The target was a SnoaL-like domain-containing protein from Mesorhizobium.

Target sequence: MTHELVIDIAANDLSRQTAEIMRRFNDVFQRHDPTALAELVAEDCVIENTVPAPDGARHAGKAACVALWSAIATQPGTRFDIEETFVAGDRATIRWRYFMADGNSLRGVNLMRVAGGRIVEAMGYVKG

Starting minibinder sequence: GVRLLPPFELEYEGVRFSVHAAKDPDDKAQVVLRPLNGGFSEPLYTHTLEVPNIGDLTEEEVQALVRERAERAIREIVEEERRR

Predicted complex (target, then binder):
């Protein structure tokens, strides 16, 4: 009965792929090393950033997204604590605390979407 | 494809910024300026720099264009913040 354990490989693979992309994305910020971003980010990626209020700035296209995330990841004296990464299919949420260089912190969440093995959307929100 | 340029710092009248850029084969560089001092209205400032024939330029040449644009932008940002 070799077919009883056939799992929908597309659904499982998609969640596993998304989780691996998120792990690598989180590592960019944990290691302050943006080199993986060029692989991780889709050509048509869009970021809605956490700032400025009320809507956040929109950054469209791979070069803009990579430049933005590189600037954030490599800022001296800052760090992210990743509180949770939750993955379902082609979507993920990343809950985080961001410590600024002055020692203050804030908490936020990124709503992430992947397609074709790459990040296509990231919508950022912070607690107000 | 899209490539990160080496980041660098600039200073204008005591205010330091980090400068980050990625070049795009569509004749653009995407530039991000981050103030390293407190007191700025925005945590990041972004610009799209048009760079005609970017594929014909060395990384050093593109970096020089990014620096020139960043210097102008940083001066404008600091002067605007001081008017507030």
């Amino acid at each position: 009965m070799t077919h009883e354990l056939v799992i929908d490989i597309a659904a499982n693979d998609l969640s596993r792929q998304t989780a691996e992309i998120m792990r690598r994305f989180n590592d960019v910020f944990q290691r302050h090393d943006p080199t993986a971003l060029a692989e991780l980010v889709a050509e048509d990626c869009v970021i809605e950033n956490t700032v400025p209020a009320p809507d956040g700035a929109r950054h469209a296209g791979k070069a803009a997204c990579v430049a933005l995330w590189s600037a954030i990841a490599t800022q001296p004296g800052t760090r992210f604590d990743i509180e949770e990464t939750f993955v379902a299919g082609d979507r993920a949420t990343i809950r985080w605390r961001y410590f600024m260089a002055d020692g203050n912190s804030l908490r936020g969440v990124n709503l992430m979407r992947v397609a074709g093995g790459r990040i296509v959307e990231a919508m950022g929100y912070v607690k107000g | 494809g899209v490539r990160l340029l080496p980041p660098f710092e600039l200073e204008y009248e005591g205010v330091r910024f980090s400068v980050h850029a990625a070049k795009d084969p569509d004749d653009k560089a995407q530039v991000v300026l981050r103030p390293l001092n407190g007191g700025f209205s925005e945590p990041l400032y972004t610009h799209t720099l048009e760079v005609p024939n970017i594929g014909d330029l060395t990384e050093e040449e593109v970096q020089a264009l990014v620096r020139e644009r960043a210097e102008r932008a940083i001066r404008e940002i600091v002067e605007e913040e001081r008017r507030r």

Every structure and binding outcome described here was predicted, and nothing was measured.

The first mutant, with methionine in place of the binder's Leu4, scored below the starting design, which remained the reference. Leucine at this loop position had rested against the target's Pro34, Val66 and Ser70. Methionine kept the first two but traded Ser70 for Thr35, and its flexible, unbranched chain may have fitted the patch less snugly.

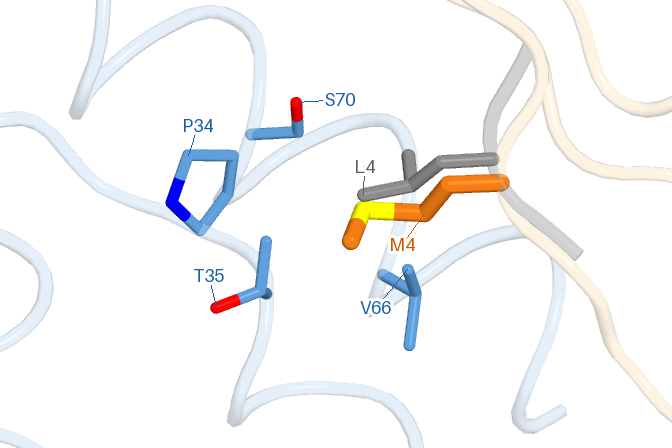
Methionine (orange) in place of Leu4 (gray), with target residues Pro34, Thr35, Val66 and Ser70 in blue. The close-ups each come from a single predicted structure, whose polar contacts are dashed; some don't hold up in repeat predictions, and the text doesn't count them.

Asparagine in place of His20, on the binder's second strand, outperformed the reference in silico. Histidine had simply leaned on the target's Ala71. Asparagine preserved that contact and added hydrogen bonds to Ser70 and Thr74 on the same helix, although binder Leu44 lost touch with target Ile72. The short amide probably suited those hydroxyl-bearing residues, and this mutant became the reference.

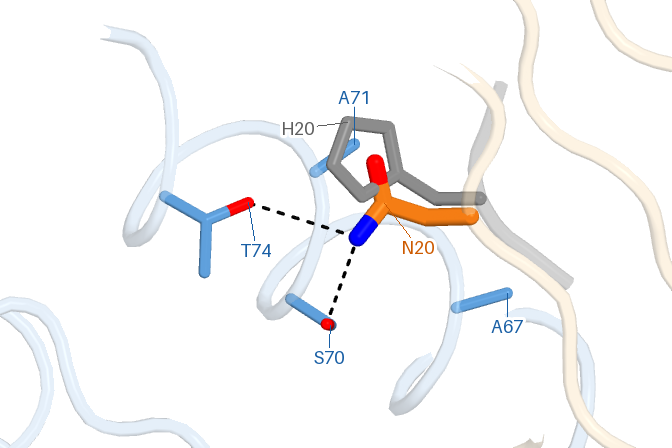
Asparagine in place of His20, beside the target's Ala67, Ser70, Ala71 and Thr74.

With leucine in place of Pro35, on the third strand, the binder scored far below the reference. Proline had made no consistent contact with the target, yet the mutant could not be docked reliably. Contacts did not explain this, though proline's rigid ring may have helped shape the strand.

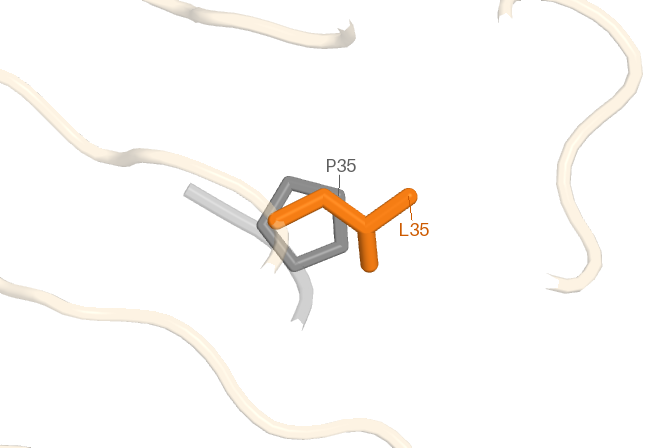
Leucine in place of Pro35, with the mutant superimposed on the reference pose and no target residue near enough to draw.

Phenylalanine in place of Ala22, on the second strand, was expected to reduce affinity sharply. Alanine's methyl group had sat against the target's Ala63, whereas the mutant had no dependable binding position. Where a strand lies close to a helix, there is probably no room for an aromatic ring.

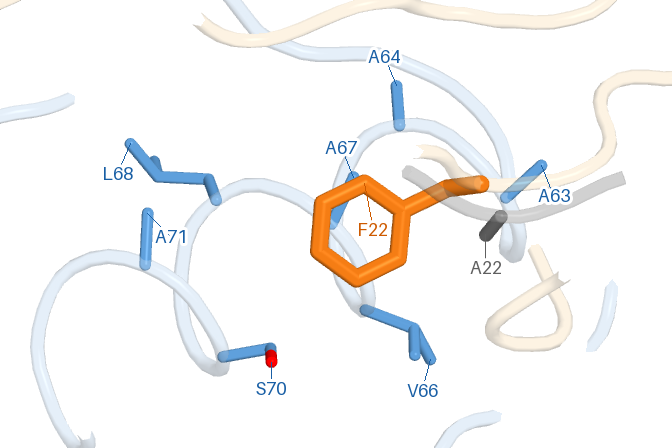
Phenylalanine in place of Ala22, overlaid on the reference pose near target residues including Ala63, Val66 and Ala67.

A mutant carrying serine in place of Gln30, on the third strand, underperformed in silico. Both residues touched the target's Ala63 and Ala64, and serine even added a hydrogen bond to the Ala64 backbone. The smaller side chain may have covered less surface, a loss that a new hydrogen bond need not repay.

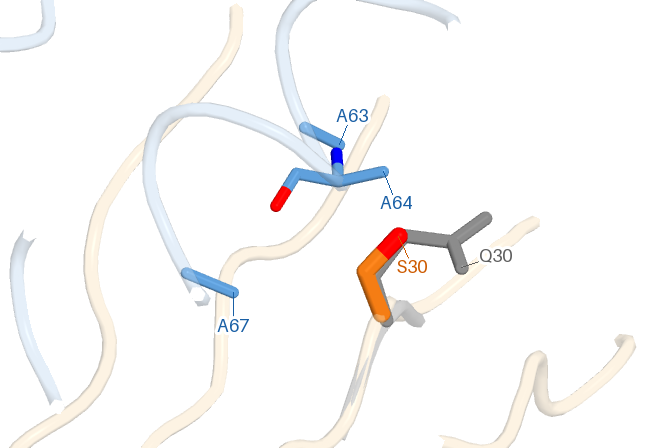
Serine in place of Gln30, with the target's Ala63, Ala64 and Ala67.

Methionine in place of Leu4 came up again, now in the binder carrying Asn20, and scored far below the reference. It still met the target's Pro34 and Val66, but gave up Ser70 without finding another partner. This again suggested that hydrophobicity was not enough without a suitable shape.

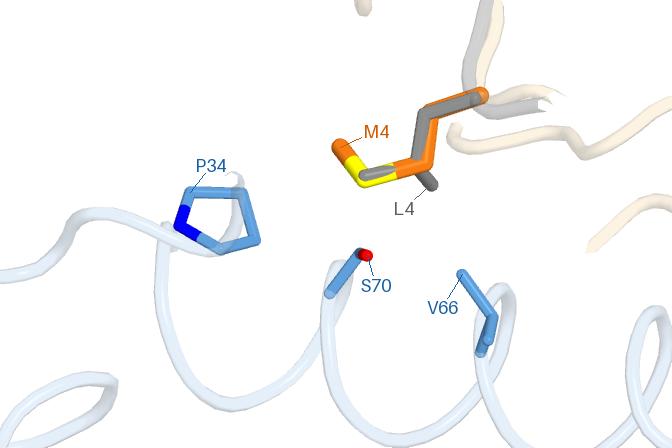
Methionine in place of Leu4, near the target's Pro34, Val66 and Ser70.

Glutamate in place of the binder's Arg34, on the third strand, was expected to reduce affinity. Arginine had lain against the target's Gln75 and formed a hydrogen bond with it, while glutamate touched only Ala71. Being shorter, oppositely charged and a hydrogen bond acceptor, glutamate probably could not do the job of a long donor.

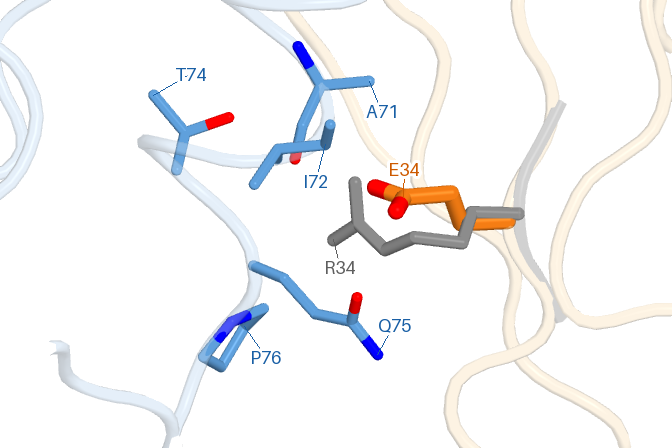
Glutamate in place of Arg34, among the target's Ala71, Ile72, Thr74, Gln75 and Pro76.

Putting phenylalanine in place of Leu4 made the binder underperform badly in silico. Leucine had fitted against the target's Pro34, Val66 and Ser70, but no convincing complex emerged with phenylalanine. The rigid ring was perhaps too bulky for that patch.

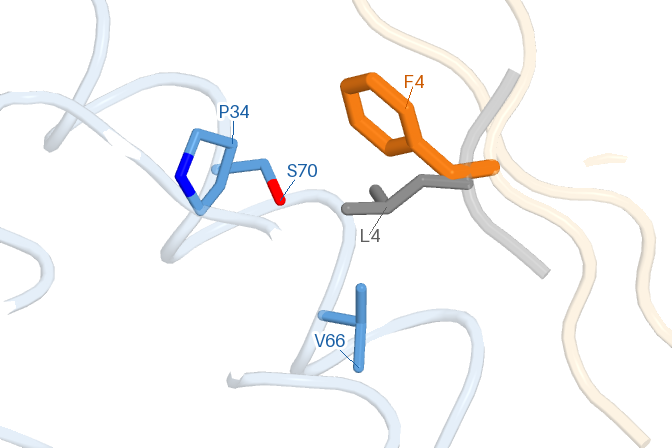
Phenylalanine in place of Leu4, with the target's Pro34, Val66 and Ser70.

Isoleucine in place of Leu36, in the loop after the third strand, scored above the reference. Leucine had only grazed the target's Pro76, whereas isoleucine, which branches nearer the backbone, settled against its ring. Elsewhere, binder Ser18 gained a hydrogen bond to target Gln75, binder Asn20 pressed against target Ser70, and binder Arg34 moved its hydrogen bond from Gln75 to the target's Tyr98. The benefit may have come from these adjustments together. Ile36 joined Asn20 in the new reference.

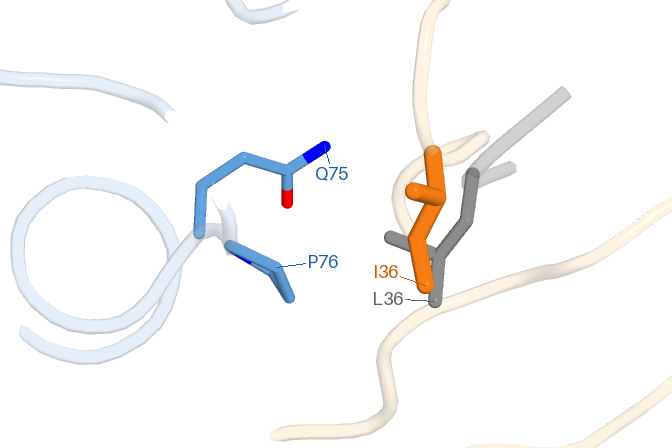
Isoleucine in place of Leu36, beside the target's Gln75 and Pro76.

Isoleucine in place of Thr46, also in a binder loop, scored far below this reference. Threonine had just brushed the target's His59, and the mutant's placement on the target was uncertain. So slight a contact did not account for so large a drop.

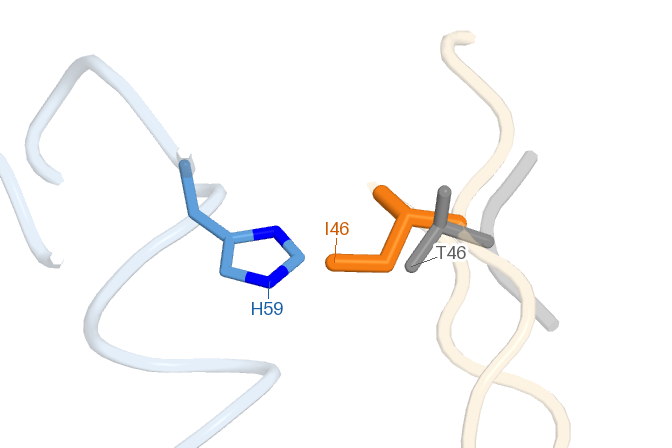
Isoleucine in place of Thr46, near the target's His59.

Leucine in place of Val32, on the third strand, was expected to reduce affinity greatly. Valine had nestled against the target's Ala67 and Ala71, while leucine met Leu68 instead. The binder's Ser18 and Pro35 backbone lost hydrogen bonds to target Gln75, and Arg34 switched from target Tyr98 back to Gln75. The longer side chain probably nudged the strand out of position, disturbing its neighbours.

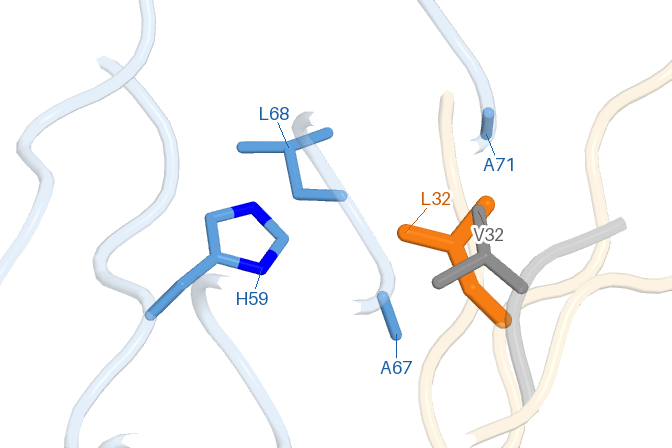
Leucine in place of Val32, with the target's His59, Ala67, Leu68 and Ala71.

The mutant with glutamate in place of Ala21, on the second strand, underperformed severely in silico. Alanine had made only glancing contact with the target's Ala67, and the mutation left no trustworthy binding arrangement. A larger, charged group may have been hard to accommodate, though the contacts gave little evidence.

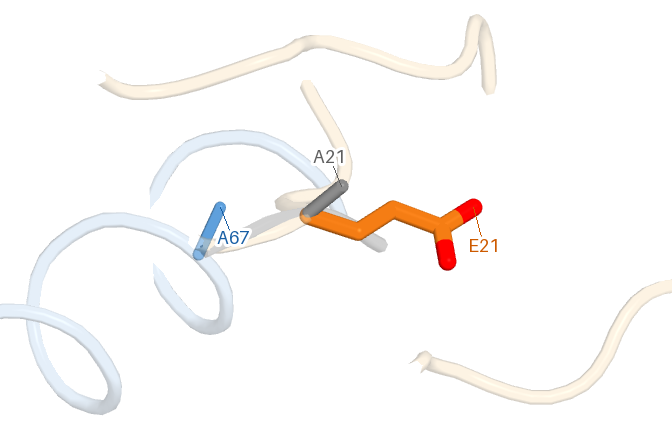
Glutamate in place of Ala21, superimposed on the reference pose beside the target's Ala67.

With methionine in place of Val2, in the N-terminal loop, the binder scored far below the reference. Methionine retained valine's contacts with the target's Lys62 and Ala63 and also reached Ala38 and Val66, while binder Thr46 settled against target His59. However, binder Asn20 parted from target Ser70, and the binder's Pro35 backbone lost its hydrogen bond to target Gln75. Making room for the longer chain may have shifted the binder, at a cost greater than the new contacts were worth.

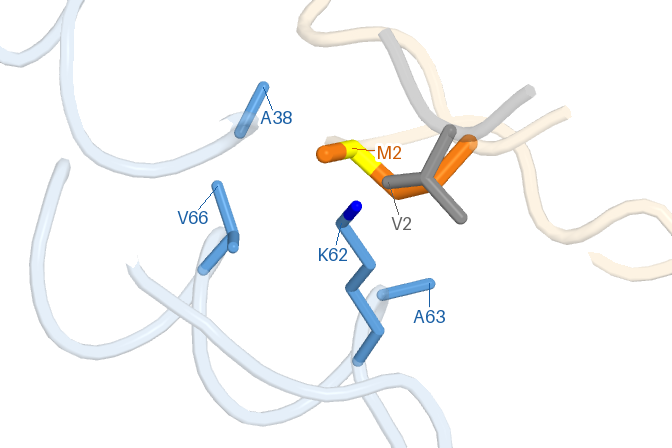
Methionine in place of Val2, among the target's Ala38, Lys62, Ala63 and Val66.

Glutamine in place of the binder's Asn20 was expected to reduce affinity substantially. Asparagine had formed hydrogen bonds with the target's Ser70 and Thr74 while touching Ala71, but the glutamine mutant could not be placed with confidence. Since both carry an amide, the extra methylene was the likely problem.

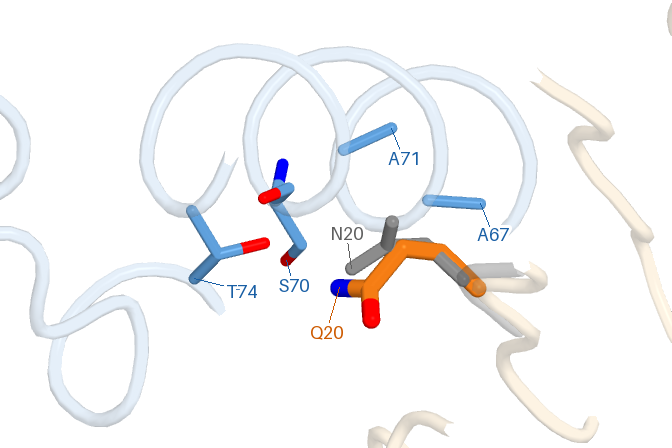
Glutamine in place of Asn20, with the target's Ala67, Ser70, Ala71 and Thr74.

Isoleucine in place of Leu4 scored about level with the reference and was not carried forward. It held on to the target's Pro34 and Val66 but not Ser70, which also lost its hydrogen bond with binder Asn20. A branched aliphatic side chain of leucine's size thus seemed to matter more here than contact with Ser70.

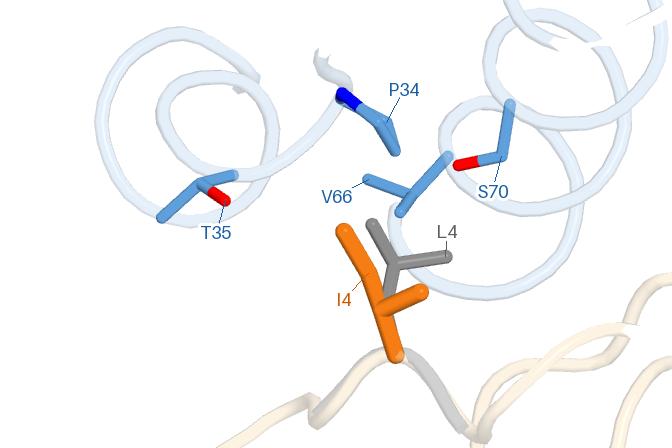
Isoleucine in place of Leu4, near the target's Pro34, Thr35, Val66 and Ser70.

A binder with phenylalanine in place of Val32 underperformed by a wide margin in silico. Valine's seat on the target's Ala67 and Ala71 gave way to a poorly defined complex. As with leucine, the space between strand and helix appeared too tight for a larger residue.

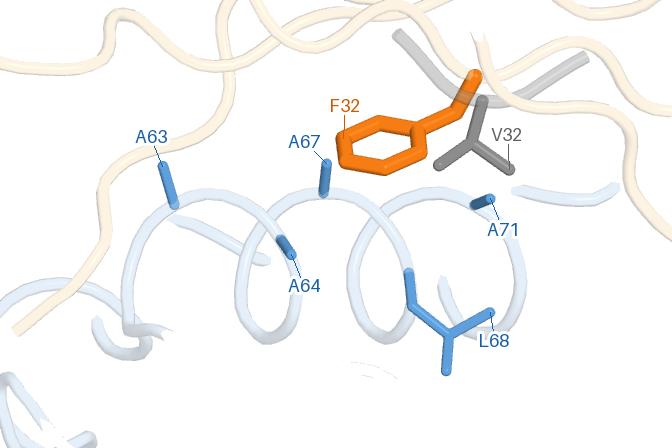
Phenylalanine in place of Val32, overlaid on the reference pose with target residues including Ala67, Leu68 and Ala71.

Valine in place of Ala22 scored far below the reference. Alanine had touched the target's Ala63, but valine found no lasting partner, and the binder's Leu4 and Asn20 both came away from target Ser70. Together with the phenylalanine result at this position, this suggested that even modest extra bulk disrupted the close approach to the helix.

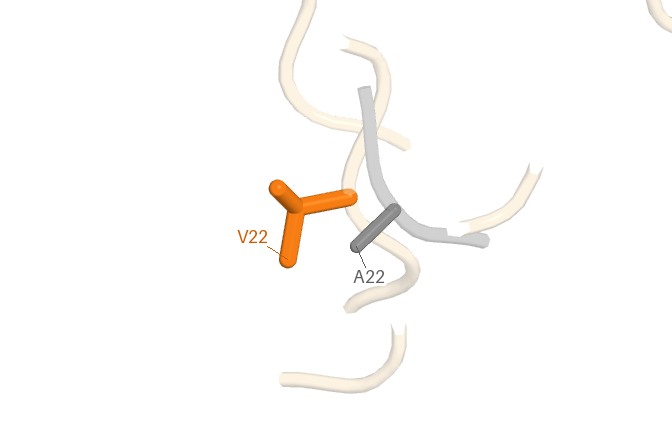
Valine in place of Ala22, with the reference binder superimposed on the mutant's pose and no target residue near enough to draw.

Leucine in place of Asp24, on the second strand, was expected to reduce affinity markedly. Aspartate had rested against the target's Ala63, and the mutant yielded no reliable binding mode. That contact offered no clear explanation, but a nonpolar neighbour was evidently no guarantee that a hydrophobic residue would fit.

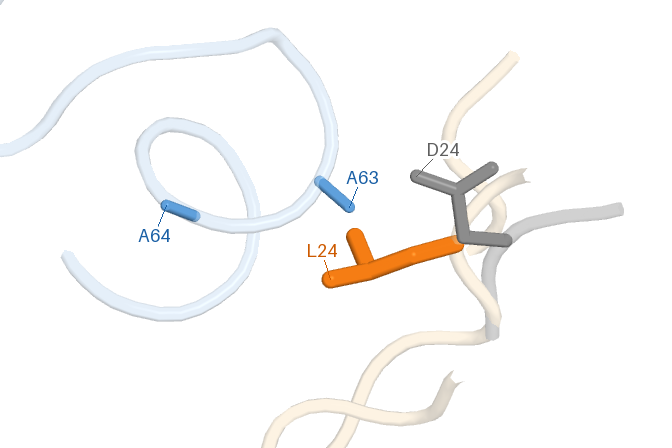
Leucine in place of Asp24, overlaid on the reference pose beside the target's Ala63 and Ala64.

Histidine in place of Gln30 outperformed the reference by a wide margin in silico, and the mutation was kept. Like glutamine, histidine lay against the target's Ala63 and Ala64, so the contact changes were elsewhere. Binder Val2 gained target Val66, and binder Ala22 gained both Val66 and Ala67, while the binder's Leu4 and Asn20 let go of target Ser70. The flat ring may have covered the alanines in a way that seated the binder more closely along this end of the helix.

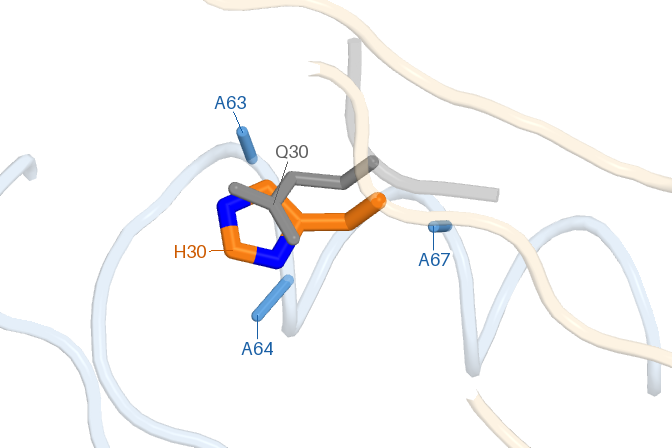
Histidine in place of Gln30, with the target's Ala63, Ala64 and Ala67.

The best design overall combined asparagine in place of His20, histidine in place of Gln30 and isoleucine in place of Leu36. It scored far above the starting design, and its interface was predicted with confidence.

Final sequence: GVRLLPPFELEYEGVRFSVNAAKDPDDKAHVVLRPINGGFSEPLYTHTLEVPNIGDLTEEEVQALVRERAERAIREIVEEERRR

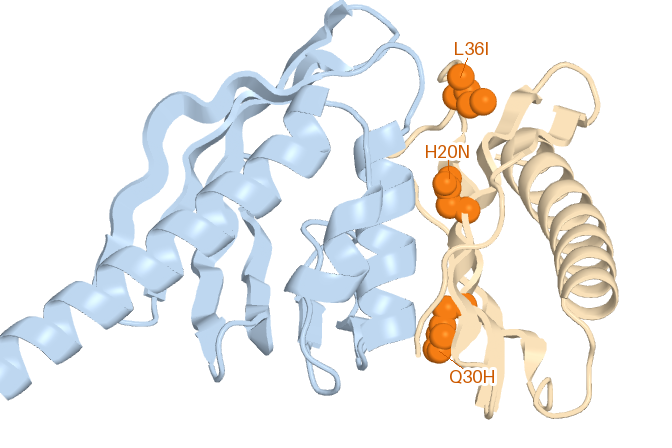
The final complex, with the target in pale blue, the binder in pale orange and the mutated side chains as orange spheres.

The predictions favored a binder whose strands lay close to the target's alanine-rich helix. That called for compact side chains, with binder Ala22 against target Ala63, Val66 and Ala67, and binder Val32 against target Ala67, Leu68 and Ala71. Over the target's Ala63 and Ala64, histidine at binder position 30 did better than glutamine or serine. In the binder's loops, branched aliphatic residues were preferred: valine at position 2, leucine or isoleucine at position 4, and isoleucine at position 36 against target Pro76. The binder's Glu42 and Leu44 also met the target around Val51, but were never varied.

The favored polar contacts appeared to depend on reach. The binder's short Asn20 bonded to target Thr74, its long Arg34 bonded to target Gln75 and Tyr98, and its Ser18 and Pro35 backbone also engaged Gln75. Contact with target Ser70 was dispensable. The predictions disfavored larger side chains at binder positions 2, 22 and 32, methionine or phenylalanine at 4, glutamine at 20, glutamate at 21 or 34, leucine at 24 or 35, and isoleucine at 46. On this surface, a close fit seemed to count for more than added bulk or hydrophobicity.